Mutating an antibody Fv against an archaeal proteasome beta subunit

The Fv covered a mostly helical surface of the archaeal proteasome subunit beta, where leucines, aromatic rings and polar side chains lay beside a cluster of lysines. Every structure here was predicted, and every statement about binding was inferred from those models rather than measured.

Target sequence: MEEQSKKGTTTVGIKVKEGIVLAADKRASMGYLVSNSNAEKIHFIDESTAMTFAGSVADSQMLLRFLKSQLELYKLKKGKKAGANAITTLLSHFLFSNGHSFSPFMIQFIVGGADEDGFRLFSLDMLGSKMEEDKFTSTGSGSPVAFGVLEEGFKDDMNLSEAQKLAVHAIKAAIKRDMPTGDGIDVIIIDKDGAKKIDKKKIQSLMD

Starting Fv: VH: QITLKESGPTLVKPTQTLTLTCTFSGFLDDGPYYIDSWIRQPPGKALEWLASISNLGNTSYNPSLKSRLTVTKDTSKNQVVLTMTNMDPVDTATYYCARAEFFEFEYWGQGTLVTVSS VL: DIQMTQSPSSLSTSVGDRVTITCRASQDVDNFLAWYQQKPGKAPKLLIYDAGILQSGVASRFSGSGSGTDFTFTISSLQPEDVATYFCQQPLRPPFTFGQGTKLEIK

A model of the two together, with the target as the first chain:
């Protein structure tokens, strides 16, 4: 069960001046004739924030439900919506634990969002370790391959369209099998207008 | 009104175990995620965070003191309990409990001075 | 661990004067910086959170600014009731750490 939840999982995040790109593969496993090609590994937290998940689906769903409810309470108490840094700090504090954990394996997250002075990209692990990423990051079993693509293709002055293509190519390279289709990859962008999912026709065109 | 109150012994001998209780009142059961913390202040010195427990039961400890600390929560009594083993005269301090809702310690008890001497 | 260093360690000045206290974090804490006031024999009182936002019920003569590693706390016009020790604190990640304090006195 644990081994299977880690297989075929590759997530990437890219930060550029105009926004954030999050991408993930949608496949759980090819080993047993059954694959959920529509498995959701990227989730909206709110209208301008999204996160990826690599690891246990049940743990991520519980954390997402908790986080969404707490962000509504945060808004009531503080009189303003939580920004990306507050969201990730709350998540980090919730995950930080001494003697109790969700799982004996690591769970990894990429969070993309915005604060008043720009777009921000973070990575977190299940122990609550939080790191802000300046350019890009990747998680999951395919991340070594995805990092290779990201390192080669990233430029400091990339626009959001170029970042979408790079993210899709990084996921494609990390999927070590016959040609993936556009419905095997999810892509979310976060820009000045908020977080939105990229349709699969667009994703397919980016794969070429 | 919202209150926090520390209780426990004010004098302990070296090597003994200190047990302090913080009793909370005036808070809503279904409010925000919060952490309840024990924070101490030696006379004339800086505040030092010791341990926390969340409303979900998750604990965290200052790594420098972790082997000596245990924090527990009794939700039926609205109490958080600190246990600190092997007390030493350098542990003489005022011990506060505090609650943080979304990061900052907004609520504090009055504190209790614990003196460790033979 | 994130170390918080305050300056000065003590300050003596006159009623009506502007007071400035600085705090430096050993690591980037973004805007996660709180300021507390502690009067003798009492618990700390939260004055400022998120580096510069006044807690409800706190007088407007108190202010804060900064981000990252360098932060400033200001009292625009010192009042007699402001005699206290002032602490900065990072609530970003455990261990949650406090500055060593600045003792403020009136001449």
């Amino acid at each position: 069960m644990e081994e299977q939840s880690k297989k075929g999982t590759t997530t990437v995040g890219i930060k550029v001046k105009e926004g954030i790109v999050l991408a993930a593969d949608k496949r759980a496993s090819m080993g047993y004739l059954v694959s959920n090609s529509n498995a959701e590994k990227i989730h909206f937290i709110d209208e301008s924030t999204a996160m990826t998940f690599a690891g246990s689906v049940a743990d991520s769903q519980m954390l997402l439900r908790f986080l969404k409810s707490q962000l509504e309470l945060y808004k009531l108490k503080k009189g303003k919506k939580a920004g990306a840094n507050a969201i990730t700090t709350l998540l980090s504090h919730f995950l930080f634990s001494n003697g109790h954990s969700f799982s004996p394996f690591m769970i990894q997250f990429i969070v993309g969002g915005a604060d008043e002075d720009g777009f921000r990209l973070f990575s977190l692990d299940m122990l609550g370790s939080k790191m802000e990423e300046d350019k890009f990051t990747s998680t999951g079993s395919g991340s070594p391959v995805a990092f290779g693509v990201l390192e080669e293709g990233f430029k400091d002055d990339m626009n959001l369209s170029e970042a979408q293509k790079l993210a899709v190519h990084a996921i494609k390279a990390a999927i070590k099998r016959d040609m993936p289709t556009g419905d095997g990859i999810d892509v979310i962008i976060i820009d000045k207008d908020g977080a939105k999912k990229i349709d699969k026709k667009k994703i397919q065109s980016l794969m070429d | 009104q919202i209150t926090l109150k520390e209780s426990g012994p004010t004098l302990v001998k070296p090597t003994q175990t200190l047990t302090l209780t913080c009793t909370f009142s005036g808070f809503l059961d279904d409010g925000p995620y919060y952490i309840d913390s024990w924070i101490r202040q030696p006379p004339g010195k800086a505040l030092e965070w010791l341990a926390s427990i969340s409303n979900l039961g998750n604990t965290s400890y200052n790594p420098s003191l972790k082997s000596r600390l245990t924090v527990t929560k009794d939700t039926s009594k609205n109490q958080v309990v600190l246990t600190m083993t092997n007390m030493d005269p350098v542990d003489t301090a005022t011990y506060y409990c505090a609650r943080a809702e979304f990061f900052e310690f907004e609520y504090w008890g009055q504190g209790t001075l614990v003196t460790v001497s033979s | 661990d994130i170390q918080m260093t305050q300056s000065p360690s003590s300050l003596s000045t006159s009623v009506g004067d502007r007071v400035t206290i600085t705090c430096r974090a050993s690591q980037d804490v973004d805007n996660f910086l709180a300021w507390y006031q502690q009067k003798p024999g009492k618990a700390p009182k939260l004055l400022i959170y998120d580096a510069g936002i006044l807690q409800s019920g706190v007088a407007s003569r108190f202010s804060g600014s900064g981000s990252g590693t360098d932060f400033t706390f200001t009292i625009s016009s010192l009042q007699p009731e402001d005699v206290a020790t002032y602490f900065c604190q990072q609530p970003l990640r455990p261990p949650f750490t406090f500055g060593q304090g600045t003792k403020l006195e009136i001449k």

Binder residues are marked HC (heavy chain) or LC (light chain), and numbering runs sequentially along each chain. Each mutant was built on and compared with the baseline, the best design up to that point.

1. HC S60A + LC L92Y was predicted to destabilize the complex greatly. HC Ser60 had rested against target Phe96, while LC Leu92 had touched target Thr89 and made a backbone hydrogen bond to His93. The mutant could not be placed reliably, and neither mutation could be blamed alone.

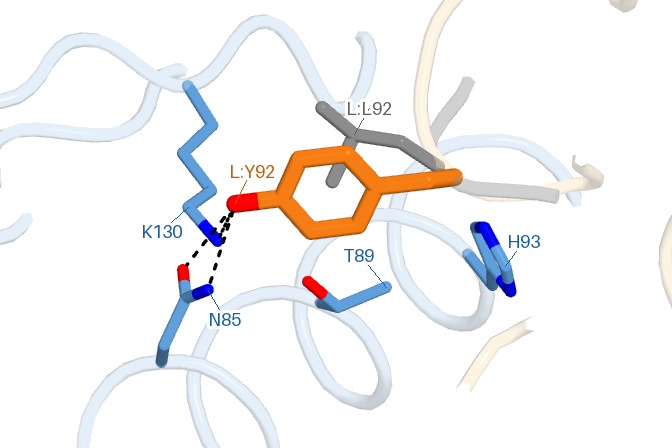
LC L92Y, with the old side chain gray, the new one orange, and target Asn85, Thr89, His93 and Lys130 blue. Here and below, any dashes link polar atoms that lie close in one sampled model; the description keeps to bonds found in a majority of the models.

2. HC T59V + LC F32Y was computed to be unfavorable. HC Val59 lost the threonine's faint contact with target Ser97. LC Tyr32 kept the ring's packing against target Asn85 and Thr89 and added hydrogen bonds to Thr89 and the Asn85 and Ala86 backbones. Those bonds may not have repaid the cost of burying a hydroxyl, although the valine could also have been responsible.

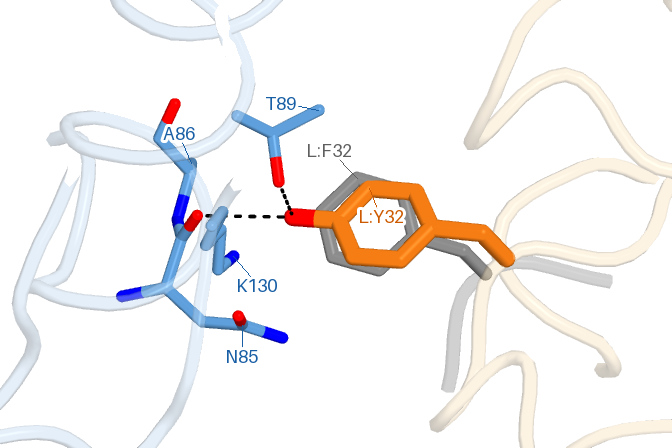
LC F32Y beside target Asn85, Ala86 and Thr89.

3. LC R93P, in CDR-L3, was predicted to destabilize the complex. The arginine had only grazed target His93, but with proline both that contact and the packing of LC Phe96 on the same histidine disappeared. Proline's constrained backbone may have shifted the loop.

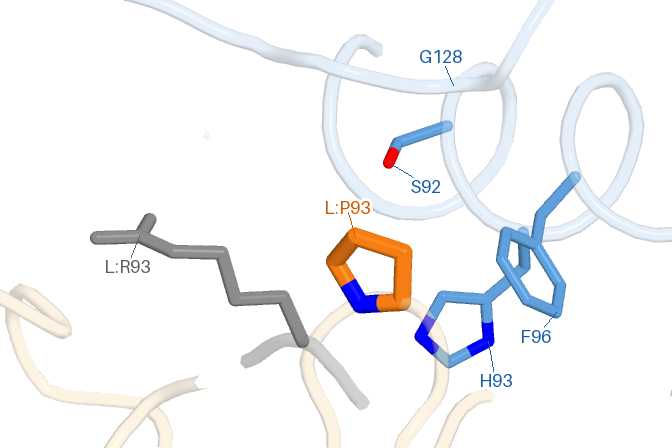
LC R93P near target Ser92, His93 and Phe96.

4. HC F103R+E104I, in CDR-H3, was computed to be highly unfavorable, and no dependable pose emerged. HC Phe103 had nestled among target Ala86, Thr89, Leu90 and His93, and HC Glu104 had formed a salt bridge with target Lys78. Putting charge into a largely nonpolar site and removing an ion pair could each have contributed.

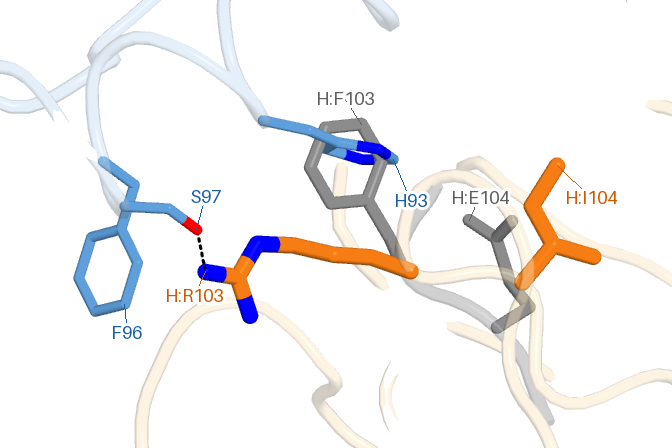
HC F103R+E104I, with the old binder overlaid on the new pose, near target His93, Phe96 and Ser97.

5. LC P94F was predicted to stabilize the complex and became the baseline. The CDR-L3 proline had contacted only target Phe96, whereas phenylalanine reached His93 as well, suggesting that a larger ring covered this aromatic patch better. LC Arg93 also gained a hydrogen bond to the backbone of target Lys130.

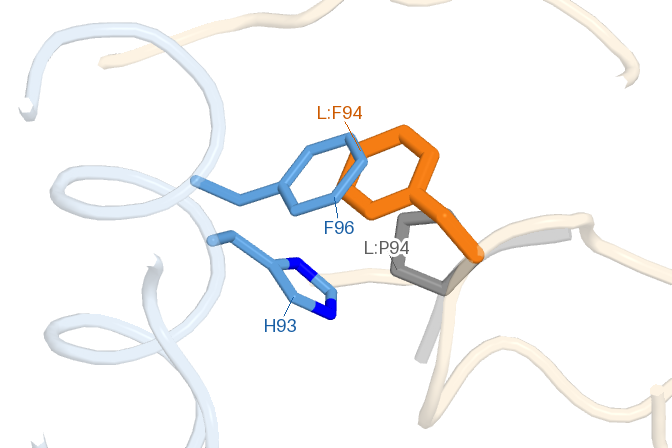
LC P94F with target His93 and Phe96.

6. HC Y33N, in CDR-H1, left predicted stability about the same and was not kept. Like tyrosine, asparagine lay against target Phe66, Gln70 and Phe94, with a backbone hydrogen bond to Gln70. New HC contacts with target Leu95 and His100 may have offset packing lost elsewhere on Gln70, Lys77 and Ser97.

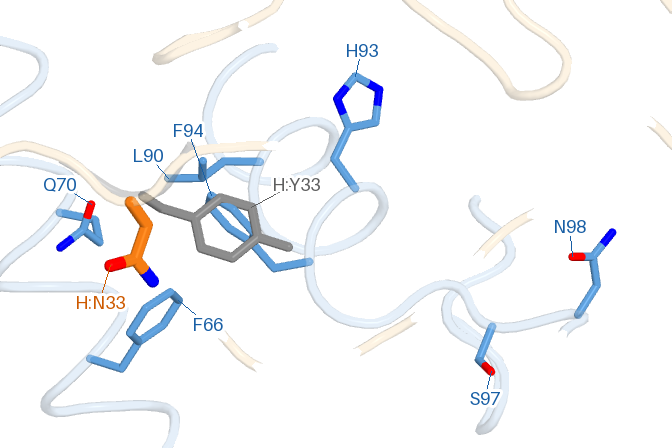
HC Y33N among target Phe66, Gln70 and Phe94.

7. HC P32V+F102E was computed to be strongly unfavorable, leaving the binding pose uncertain. HC Pro32 had merely brushed target Gln70 and Leu73, but HC Phe102 had sat among target Gln70, Leu73, Tyr74, Lys77 and Leu90. A carboxylate would probably be costly to bury there, though this pair did not isolate its effect.

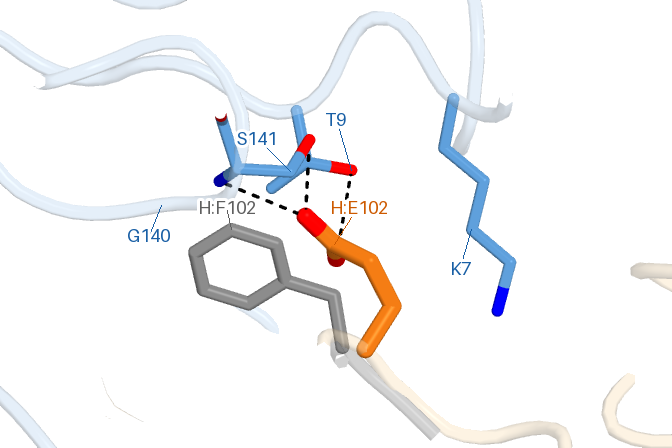
HC F102E, with the old binder overlaid on the new pose, near target Lys7, Thr9, Gly140 and Ser141.

8. HC P32I+S54D was computed to be favorable, and both mutations joined the baseline. HC Ile32 packed against target Leu73, a natural aliphatic pairing, while HC Asp54 in CDR-H2 just reached target Ser97. HC Gly31 gained a backbone hydrogen bond to target Gln70, and LC Asp50 regained its original salt bridge with target Lys80, though LC Arg93 lost its bond to target Lys130. The credit could not be divided between the mutations.

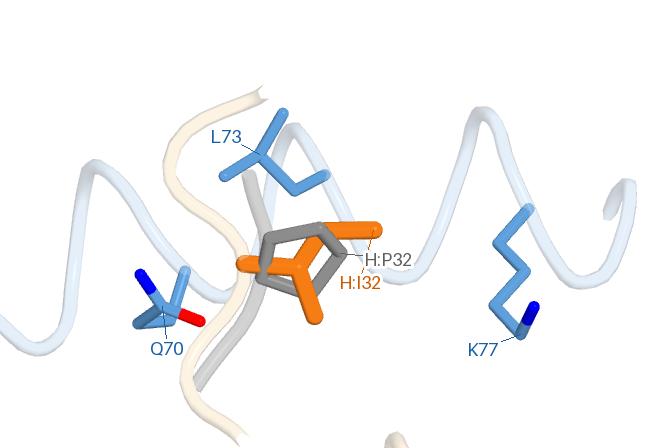
HC P32I beside target Gln70, Leu73 and Lys77.

9. HC Y33T was predicted to destabilize the complex severely. Threonine kept the backbone hydrogen bond to target Gln70 and added another, but gave up the packing on Phe66, Gln70 and Phe94. An extra polar bond apparently could not replace the ring's broad contact.

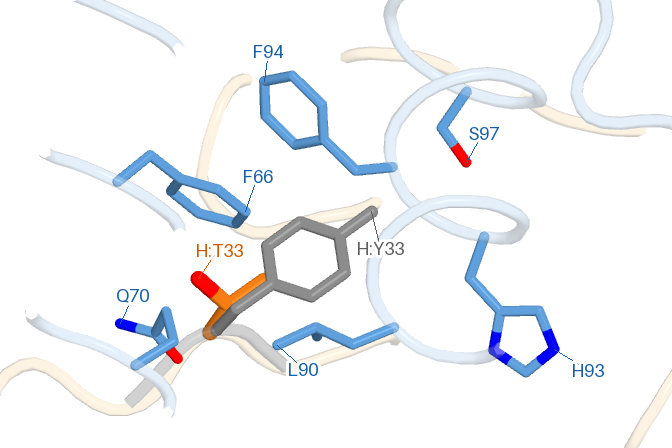
HC Y33T with target Phe66, Gln70 and Phe94.

10. HC E101M, in CDR-H3, was computed to be roughly neutral, so the baseline stood. Methionine still lay along target Lys77 but could not form the glutamate's salt bridge, and the bridge from LC Asp50 to target Lys80 also vanished. These ion pairs seemed to add little, perhaps because water competed for the charges.

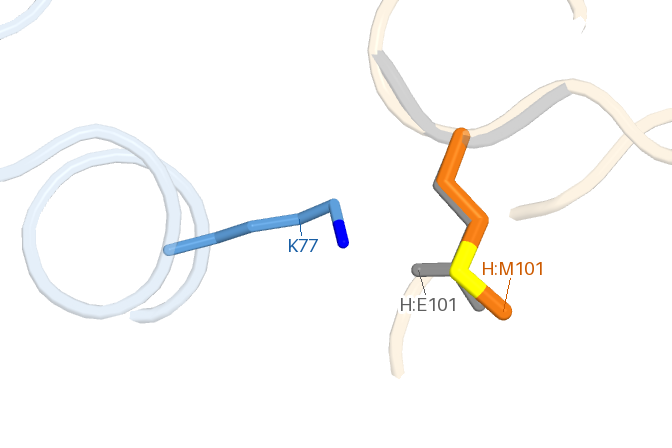
HC E101M next to target Lys77.

11. For HC Y33L+E101W, the computed effect was very unfavorable. HC Leu33 retained target Phe66 and Gln70 but missed Phe94, and HC Leu56 also moved from target Phe94 to Phe66. HC Trp101 touched target Lys77 without a salt bridge. Since losing that bridge had been tolerated with methionine, uncovering target Phe94 was a likelier cause, though tryptophan's bulk could not be excluded.

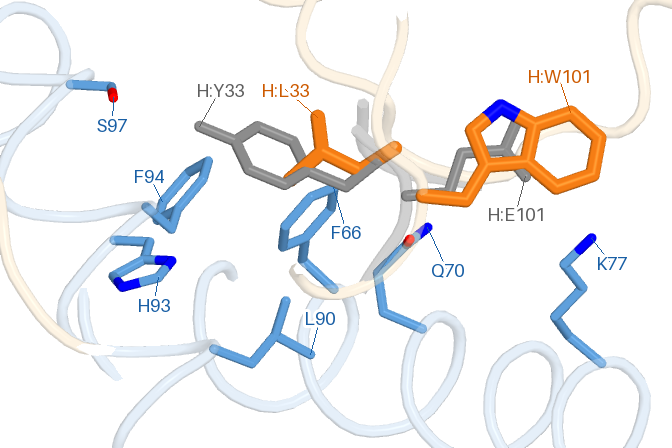
HC Y33L+E101W among target Phe66, Gln70, Lys77 and Phe94.

12. HC I32V+Y33V was predicted to destabilize the complex markedly. HC Val32 preserved the contact with target Leu73, whereas HC Val33 held target Phe66 and Gln70 but fell short of Phe94. LC Tyr49 also left target Lys78. The pattern again suggested a cost to removing the tyrosine, without separating the two mutations.

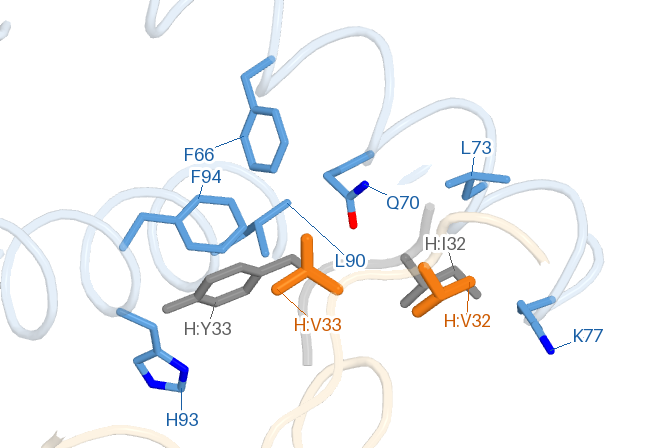
HC I32V+Y33V near target Phe66, Gln70, Leu73 and Phe94.

13. On its own, HC F102V was computed to be highly unfavorable. Valine kept target Leu73, Tyr74 and Lys77 and picked up Lys78, but lost Gln70 and Leu90. The HC Gly31 hydrogen bond and LC Asp50 salt bridge went too. Being hydrophobic seemed insufficient here without the ring's size and reach.

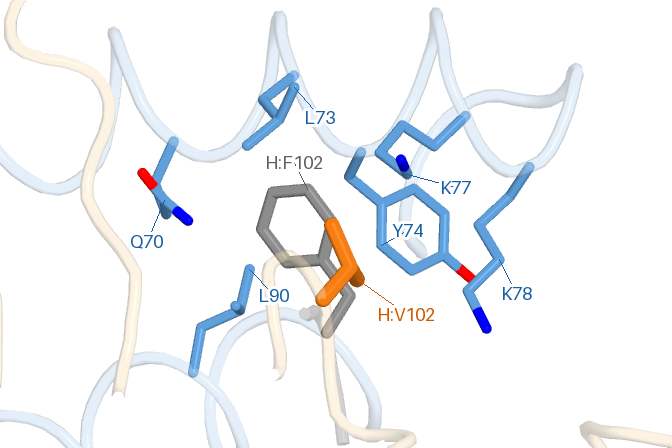
HC F102V with target Gln70, Leu73, Tyr74, Lys77, Lys78 and Leu90.

14. HC Y33N, now on the baseline carrying HC Ile32 and Asp54, was predicted to destabilize the complex. This time asparagine touched only target Leu73, and both CDR-H1 backbone bonds to target Gln70 were lost. A once neutral mutation had become costly, possibly because the altered loop sat differently. The contacts did not explain why the penalty was smaller than with threonine.

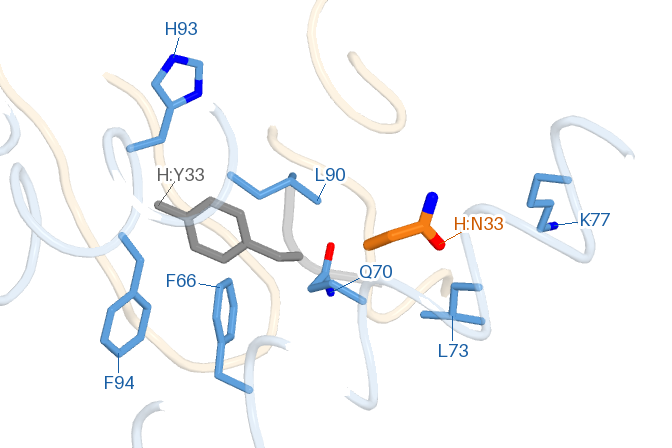
HC Y33N beside target Phe66, Gln70, Leu73 and Phe94.

The best design was mutant 8, carrying HC P32I+S54D and LC P94F. It was computed to be far more favorable than the starting Fv, and its interface was modelled with confidence.

Final Fv: VH: QITLKESGPTLVKPTQTLTLTCTFSGFLDDGIYYIDSWIRQPPGKALEWLASIDNLGNTSYNPSLKSRLTVTKDTSKNQVVLTMTNMDPVDTATYYCARAEFFEFEYWGQGTLVTVSS VL: DIQMTQSPSSLSTSVGDRVTITCRASQDVDNFLAWYQQKPGKAPKLLIYDAGILQSGVASRFSGSGSGTDFTFTISSLQPEDVATYFCQQPLRFPFTFGQGTKLEIK

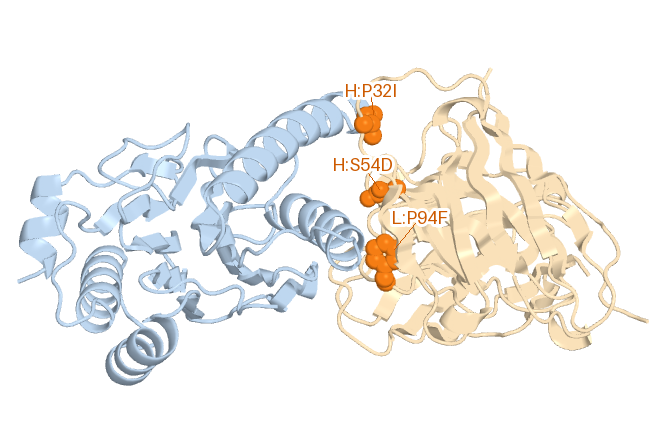
The whole final complex, with the target pale blue, the binder pale orange and the mutated side chains as orange spheres.

Against this target, the predictions favored broad aromatic coverage of the helices: HC Phe102 reaching from target Leu73 and Tyr74 to Leu90, HC Tyr33 spanning target Phe66, Gln70 and Phe94, and LC Phe94 covering target His93 and Phe96. HC Phe103 probably belonged to this core too, although it was changed only in a pair. Aliphatic HC Ile32, against target Leu73, was favored together with HC Asp54. Acidic side chains met the target's lysines, but at HC position 101 methionine served about as well.

The predictions argued against shrinking HC Tyr33 or Phe102 in the final design, and against proline at LC position 93. Pairs that put charge at HC position 102 or 103 fared badly, and added hydrogen bonds did not ensure a predicted gain.